The target is a Fusarium oxysporum protein related to Agaricus bisporus lectin, possibly a single domain of it.

Target sequence: MPYTVKVRVYQTNQNAYFHVVEKACWHYTDGCEWTEQNGVLSLYMGDSGTAGLLRFKNEQGKEAFSVTLGVHMYKPWVDIITGLADNITGVQSLPEYYGETTDKTKRRESQKTEQTVLNIDRRNISAKYRVKEGEKLELDIIIG

Starting minibinder: MVIEEQLKKFNKEDILEKEVIEEPDGTILILKLKDYGVRIKISRKDGKIELTQEIKPPDDEEYR

Every structure and outcome here is a computational prediction, and no binding was measured.

The first mutant, p.Phe10Ala, trims a binder loop residue that rests against Val91, in a helix of the target. It is predicted to bind worse than the starting design. No reliable pose emerges, but alanine probably leaves that hydrophobic side chain less well covered.

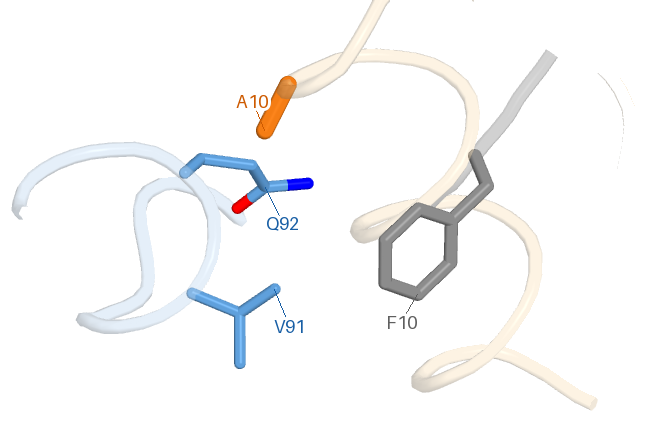
p.Phe10Ala on the earlier pose near target Val91 and Gln92, with the old side chain gray, the new one orange and target residues blue. Each close-up shows one of several predicted models, with close polar atoms joined by dashes; the text counts only contacts that most of the models share.

On the binder's fourth strand, p.Lys48Glu reverses the charge of a residue lying against target His19. Predicted binding is essentially unchanged. The glutamate keeps that contact and adds a hydrogen bond to the histidine, so the site appears to accept either charge.

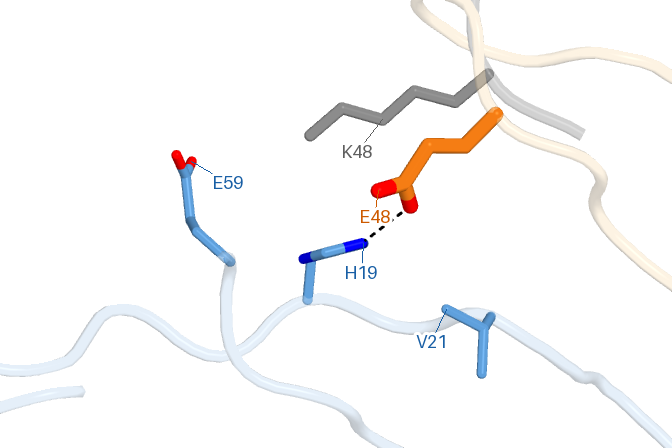
p.Lys48Glu with target His19, Val21 and Glu59.

The binder's C-terminal arginine forms salt bridges with target Asp30 and Asp47, and backbone hydrogen bonds with Ser48 and Gly49. Replacing it through p.Arg64Lys brings no predicted gain or loss. Keeping the positive charge may be enough, though the mutant's pose is too uncertain to say.

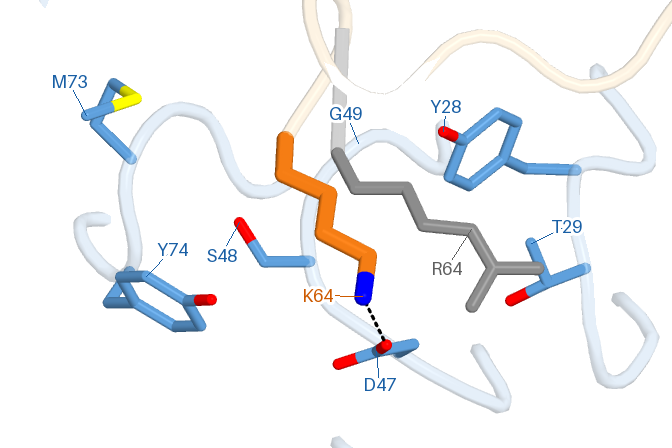
p.Arg64Lys with target residues including Asp47, Ser48 and Gly49.

The substitution p.Leu51Val falls where the fourth strand pairs, backbone to backbone, with target Val21 and Lys23, and where the leucine leans on Glu22. The result is a predicted loss, with no dependable pose. Valine suits strands well, so its shorter reach or different shape is the likelier problem.

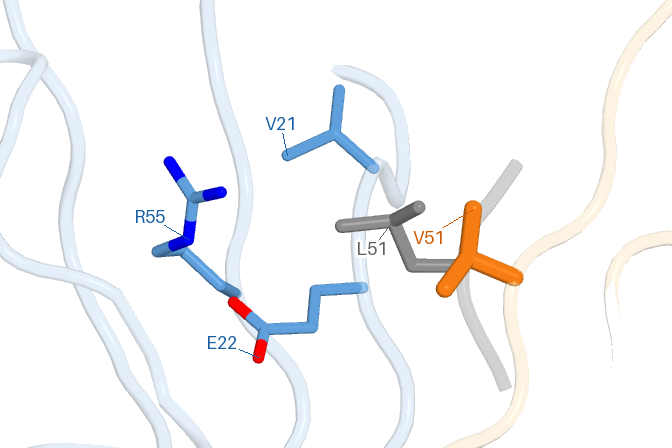
p.Leu51Val with target Val21, Glu22 and Arg55.

Further along that strand, p.Glu54Asn replaces a glutamate that only grazes target Cys25 and His27. This is predicted to destabilize the complex. The mutant cannot be placed with confidence, and such light original contacts do not explain the loss.

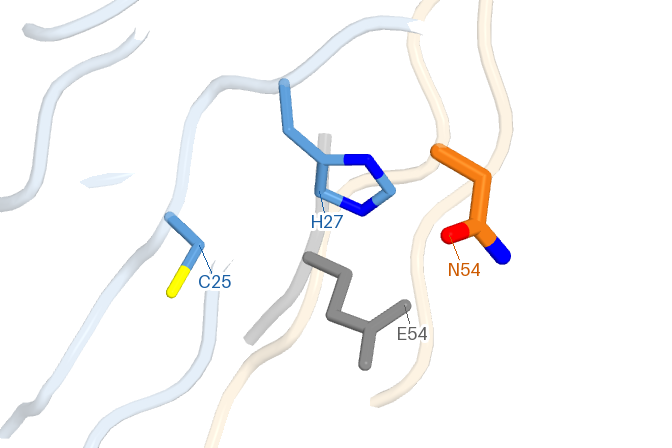
p.Glu54Asn on the earlier pose, beside target Cys25 and His27.

In the binder's first helix, p.Lys9Met removes a positive charge that sits against target Thr89 and close to the similarly charged Arg55. The prediction hardly moves. Methionine touches Asn87 and Thr89 and makes a backbone hydrogen bond to Gln92, so any repulsion from the arginine was probably minor.

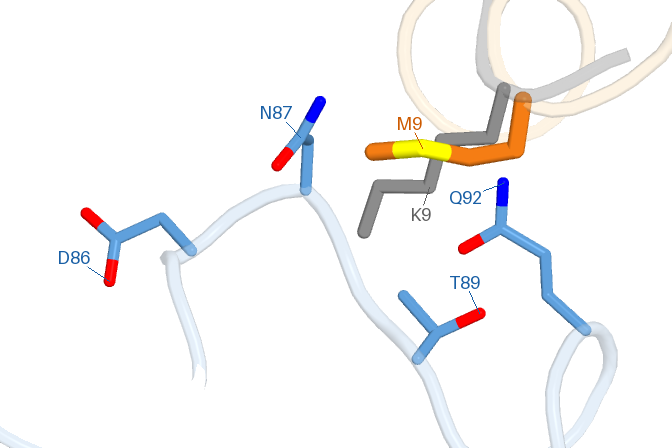
p.Lys9Met with target Asp86, Asn87, Thr89 and Gln92.

With p.Gln53Ala, the fourth strand gives up a side chain that hydrogen-bonds to target Glu22 and also contacts Ala24 and Val91, while its backbone pairs with Lys23 and Cys25. The mutant is predicted to bind far better and becomes the running best. Alanine keeps the backbone pairing and the Ala24 contact, and binder Ile40 now reaches Val91. Glutamine was probably too long for this space, with a hydrogen bond that did not repay the crowding.

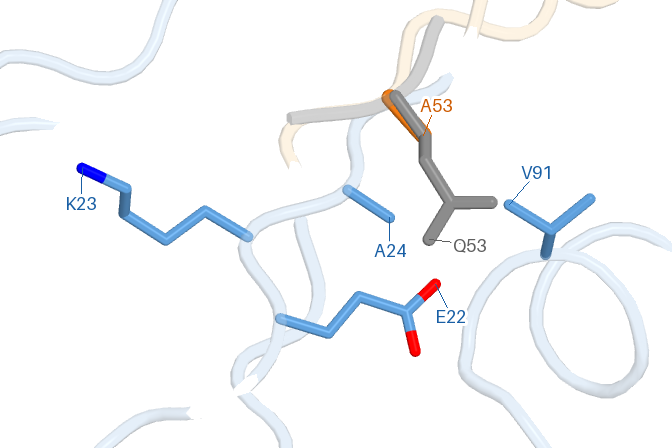
p.Gln53Ala with target Glu22, Lys23, Ala24 and Val91.

On the Ala53 background, p.Arg64Lys meets a different arrangement: the arginine lies against target Ser48 and Tyr74, hydrogen-bonds to both, and pairs with the backbone of Gly49 and Met73. Predicted binding stays level. The lysine holds no persistent contact with the target, which suggests that those interactions contribute little.

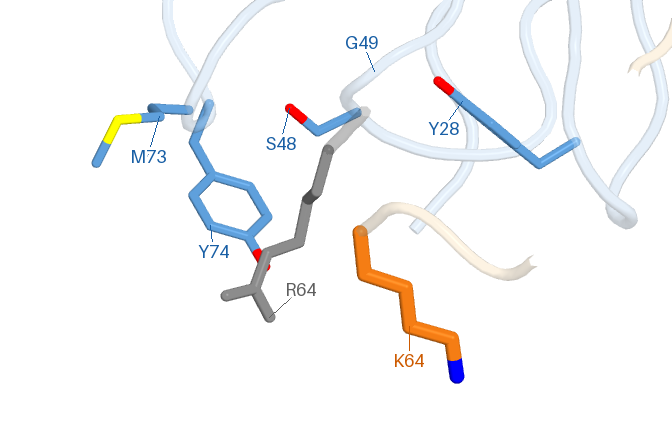
p.Arg64Lys with target Tyr28, Ser48, Gly49, Met73 and Tyr74.

Next, p.Ala53Lys puts a long, charged side chain where the binder's alanine nestles against target Ala24. A large predicted loss follows, and no trustworthy pose is found. Although target Glu22 is nearby to offer an opposite charge, lysine probably cannot fit between the paired strands and Val91.

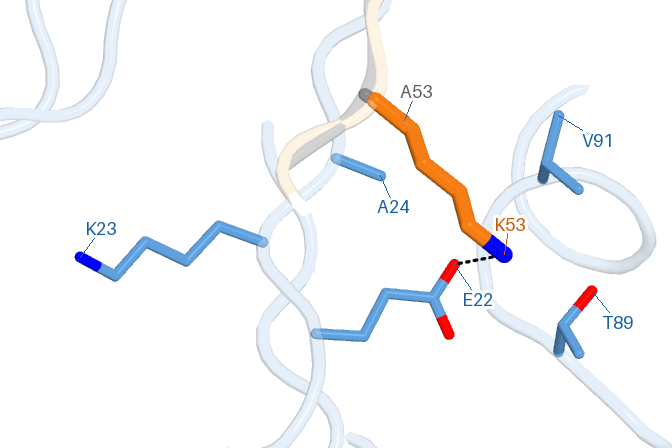
p.Ala53Lys with target Glu22, Lys23, Ala24, Thr89 and Val91.

On the binder's third strand, p.Ile40Val shortens the side chain that now contacts target Val91. It is predicted to bind worse than the running best. Valine scarcely reaches Val91, and binder Arg64 also loses its Gly49 hydrogen bond and its packing with Tyr74. The extra carbon of isoleucine seems to be needed to close the hydrophobic gap.

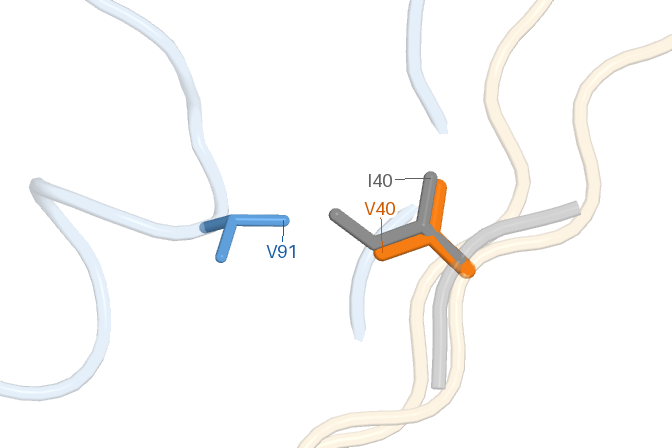
p.Ile40Val with target Val91.

The mutant p.Ala53Thr places a small, branched, polar residue at the binder position facing target Ala24. It is predicted to bind about as well as the alanine version. Threonine preserves the strand pairing and restores a hydrogen bond to Glu22, while binder Ile40 loses touch with Val91, so the two effects may cancel. Set beside glutamine and lysine, this points to length, more than polarity, as the limit here.

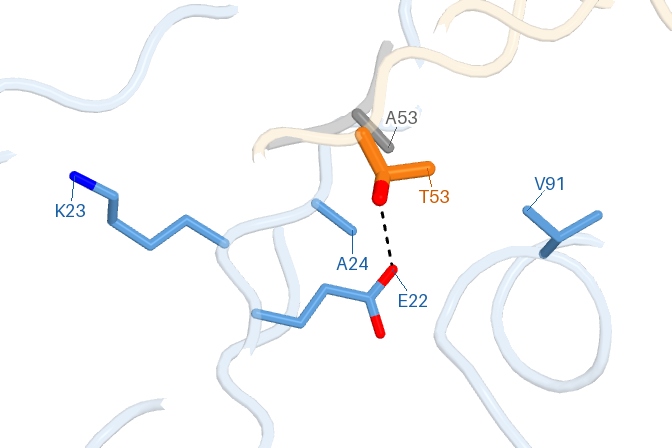
p.Ala53Thr with target Glu22, Lys23, Ala24 and Val91.

In the running best, binder Glu54 lies against target Cys25 and His27 and hydrogen-bonds to the histidine. Making it hydrophobic with p.Glu54Leu is predicted to destabilize the complex severely. Leucine retains only a His27 contact, and the binder also loses the Lys45 salt bridge to target Glu36, the Val38 contact with Val91 and the Tyr63 contact with Trp26. Such scattered losses suggest that the whole binder shifts.

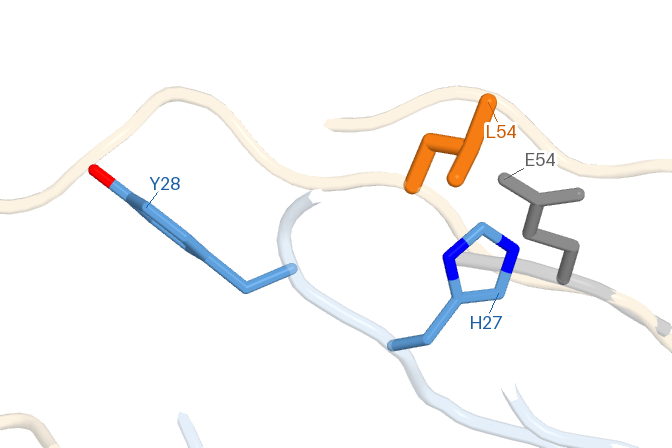
p.Glu54Leu near target His27 and Tyr28, with the old binder laid onto the new pose.

Back at the C-terminus, p.Arg64Glu reverses the charge of the binder residue that contacts target Ser48, Gly49, Met73 and Tyr74. This gives a predicted loss. Glutamate finds no lasting partner, and binder Tyr63 comes away from target Trp26 and Tyr28. Since lysine also let go but at no cost, repulsion from target Asp30 and Asp47 is a plausible cause.

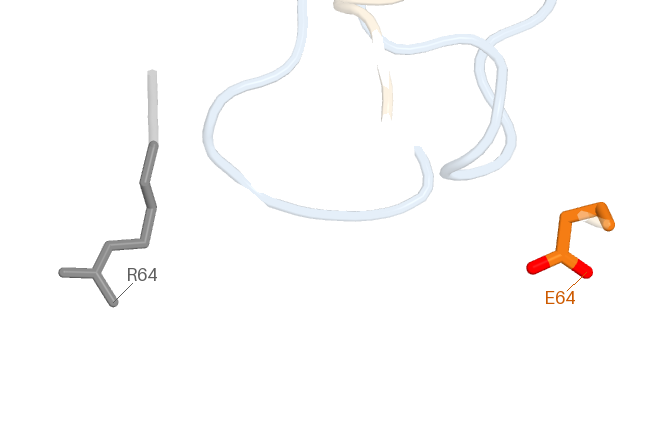
p.Arg64Glu, with the old binder laid onto the new pose and no target residue close enough to draw.

The substitution p.Lys9Asn shortens the helix residue that now rests on target Thr89 and Gln92. It makes no appreciable difference to predicted binding. Asparagine merely brushes Asn87, Thr89 and Gln92, which, together with the methionine result, suggests that little depends on this side chain.

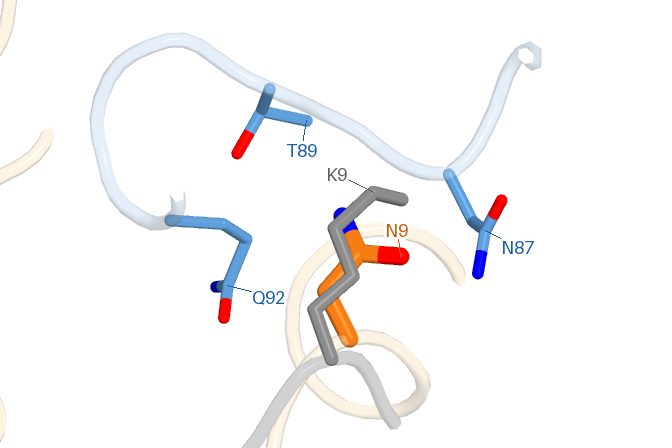
p.Lys9Asn with target Asn87, Thr89 and Gln92.

With p.Glu54Ser, a small hydroxyl-bearing side chain replaces the binder glutamate that contacts target Cys25 and hydrogen-bonds to His27. This is predicted to stabilize the complex, and the mutant, which retains Ala53, is the new running best. Serine makes only faint contact with either residue, while binder Arg64 gains contact with Asp47 and loses its Gly49 hydrogen bond. These contacts do not account for the gain, but serine may let the strand settle more easily than the larger glutamate, asparagine or leucine.

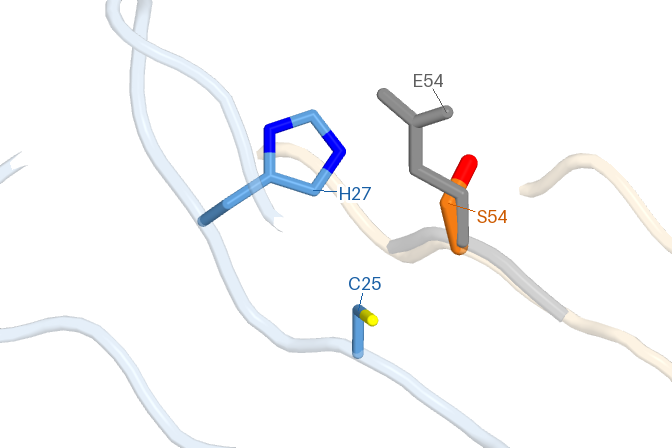
p.Glu54Ser with target Cys25 and His27.

The mutant p.Ser54Gly then removes the side chain that skims target Cys25 and His27. It is predicted to bind worse. Glycine lightly touches Cys25 and Tyr28, and the surroundings rearrange: binder Pro57 and Tyr63 leave Tyr28 and Arg64 stops packing against Asp47, while Arg39, Lys56 and Pro57 pick up Tyr28, Thr29 and His27, respectively. Glycine's flexibility probably loosens the strand.

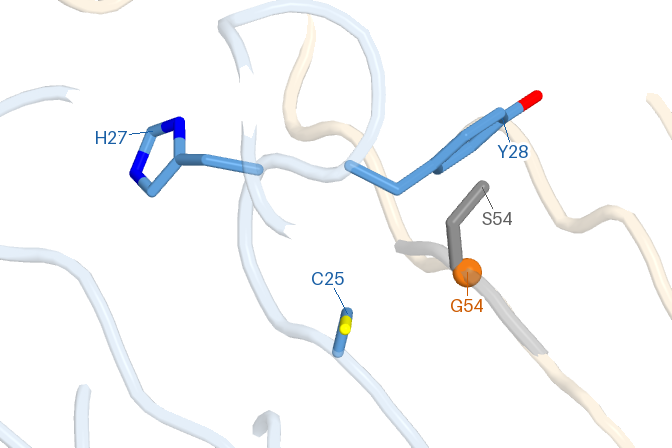
p.Ser54Gly with target Cys25, His27 and Tyr28.

With Ser54 in place, p.Arg64Lys replaces an arginine that forms a salt bridge with target Asp47, lies against Ser48 and Tyr74, and hydrogen-bonds through its backbone to Ser48 and Met73. The substitution is again neutral in the prediction. Lysine keeps the salt bridge and those backbone bonds and adds one to Gly49, consistent with either basic residue serving.

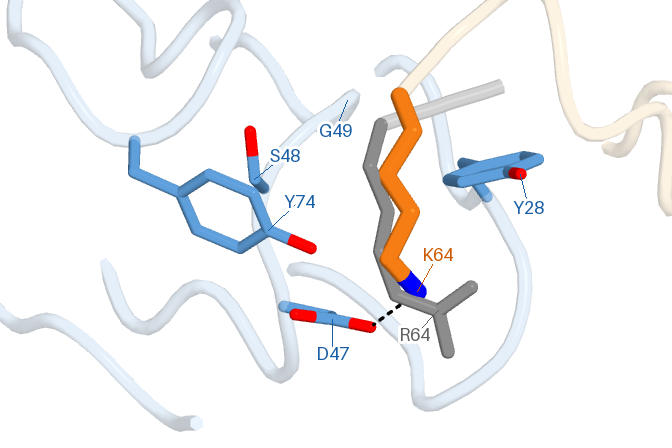
p.Arg64Lys with target Tyr28, Asp47, Ser48, Gly49 and Tyr74.

In the binder's C-terminal loop, p.Asp60Pro replaces a residue with no regular partner on the target. Predicted binding is much as before. Proline settles against target Tyr28 and binder Asp59 gains Thr29, but Tyr63 loses Tyr28, so the loop appears to trade contacts without net benefit.

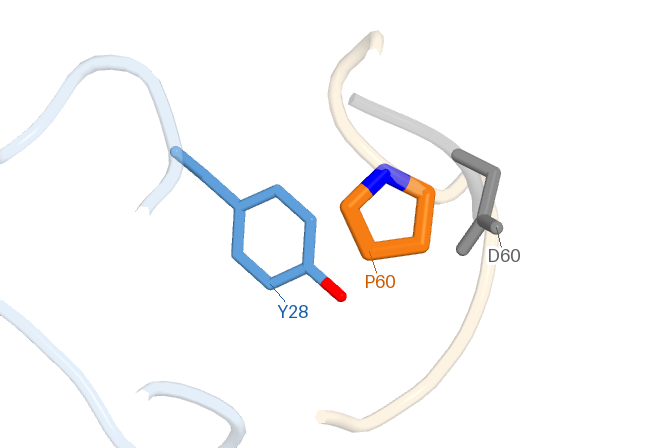
p.Asp60Pro with target Tyr28.

The best design overall carries p.Gln53Ala and p.Glu54Ser. It is predicted to bind far better than the starting design, with a confidently modelled interface.

Final sequence: MVIEEQLKKFNKEDILEKEVIEEPDGTILILKLKDYGVRIKISRKDGKIELTASIKPPDDEEYR

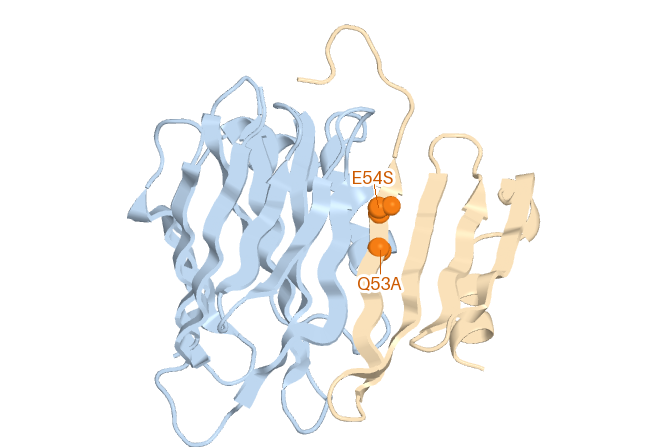
The final complex, with the target pale blue, the binder pale orange and the side chains that differ from the start as orange spheres.

Against this target, the predictions favor a binder strand that extends the target's sheet, with binder Leu51, Ala53 and Ile55 pairing through their backbones along target Val21 to His27. Position 53 needs a short side chain, alanine or threonine, and does much worse with glutamine or lysine. Position 54 does best with serine, while leucine above all, but also asparagine and glycine, should be avoided. Leucine is preferred to valine at 51.

Beside the strand, the predictions favor hydrophobic side chains long enough to cover the target's helix. Binder Phe10 and Ile40 meet Val91, and shortening either brings a predicted loss. Binder Ile55 contacts Trp26, Val91, Leu94 and Pro95, and Tyr36 contacts Pro95, though neither was varied. Also untested are the salt bridges from binder Lys45 to target Glu36 and from binder Glu50 to target Lys23.

The edges look more forgiving, as binder positions 9, 48 and 60 accept the substitutions tried. At position 64, near target Asp47, the predictions favor arginine or lysine over an acidic residue.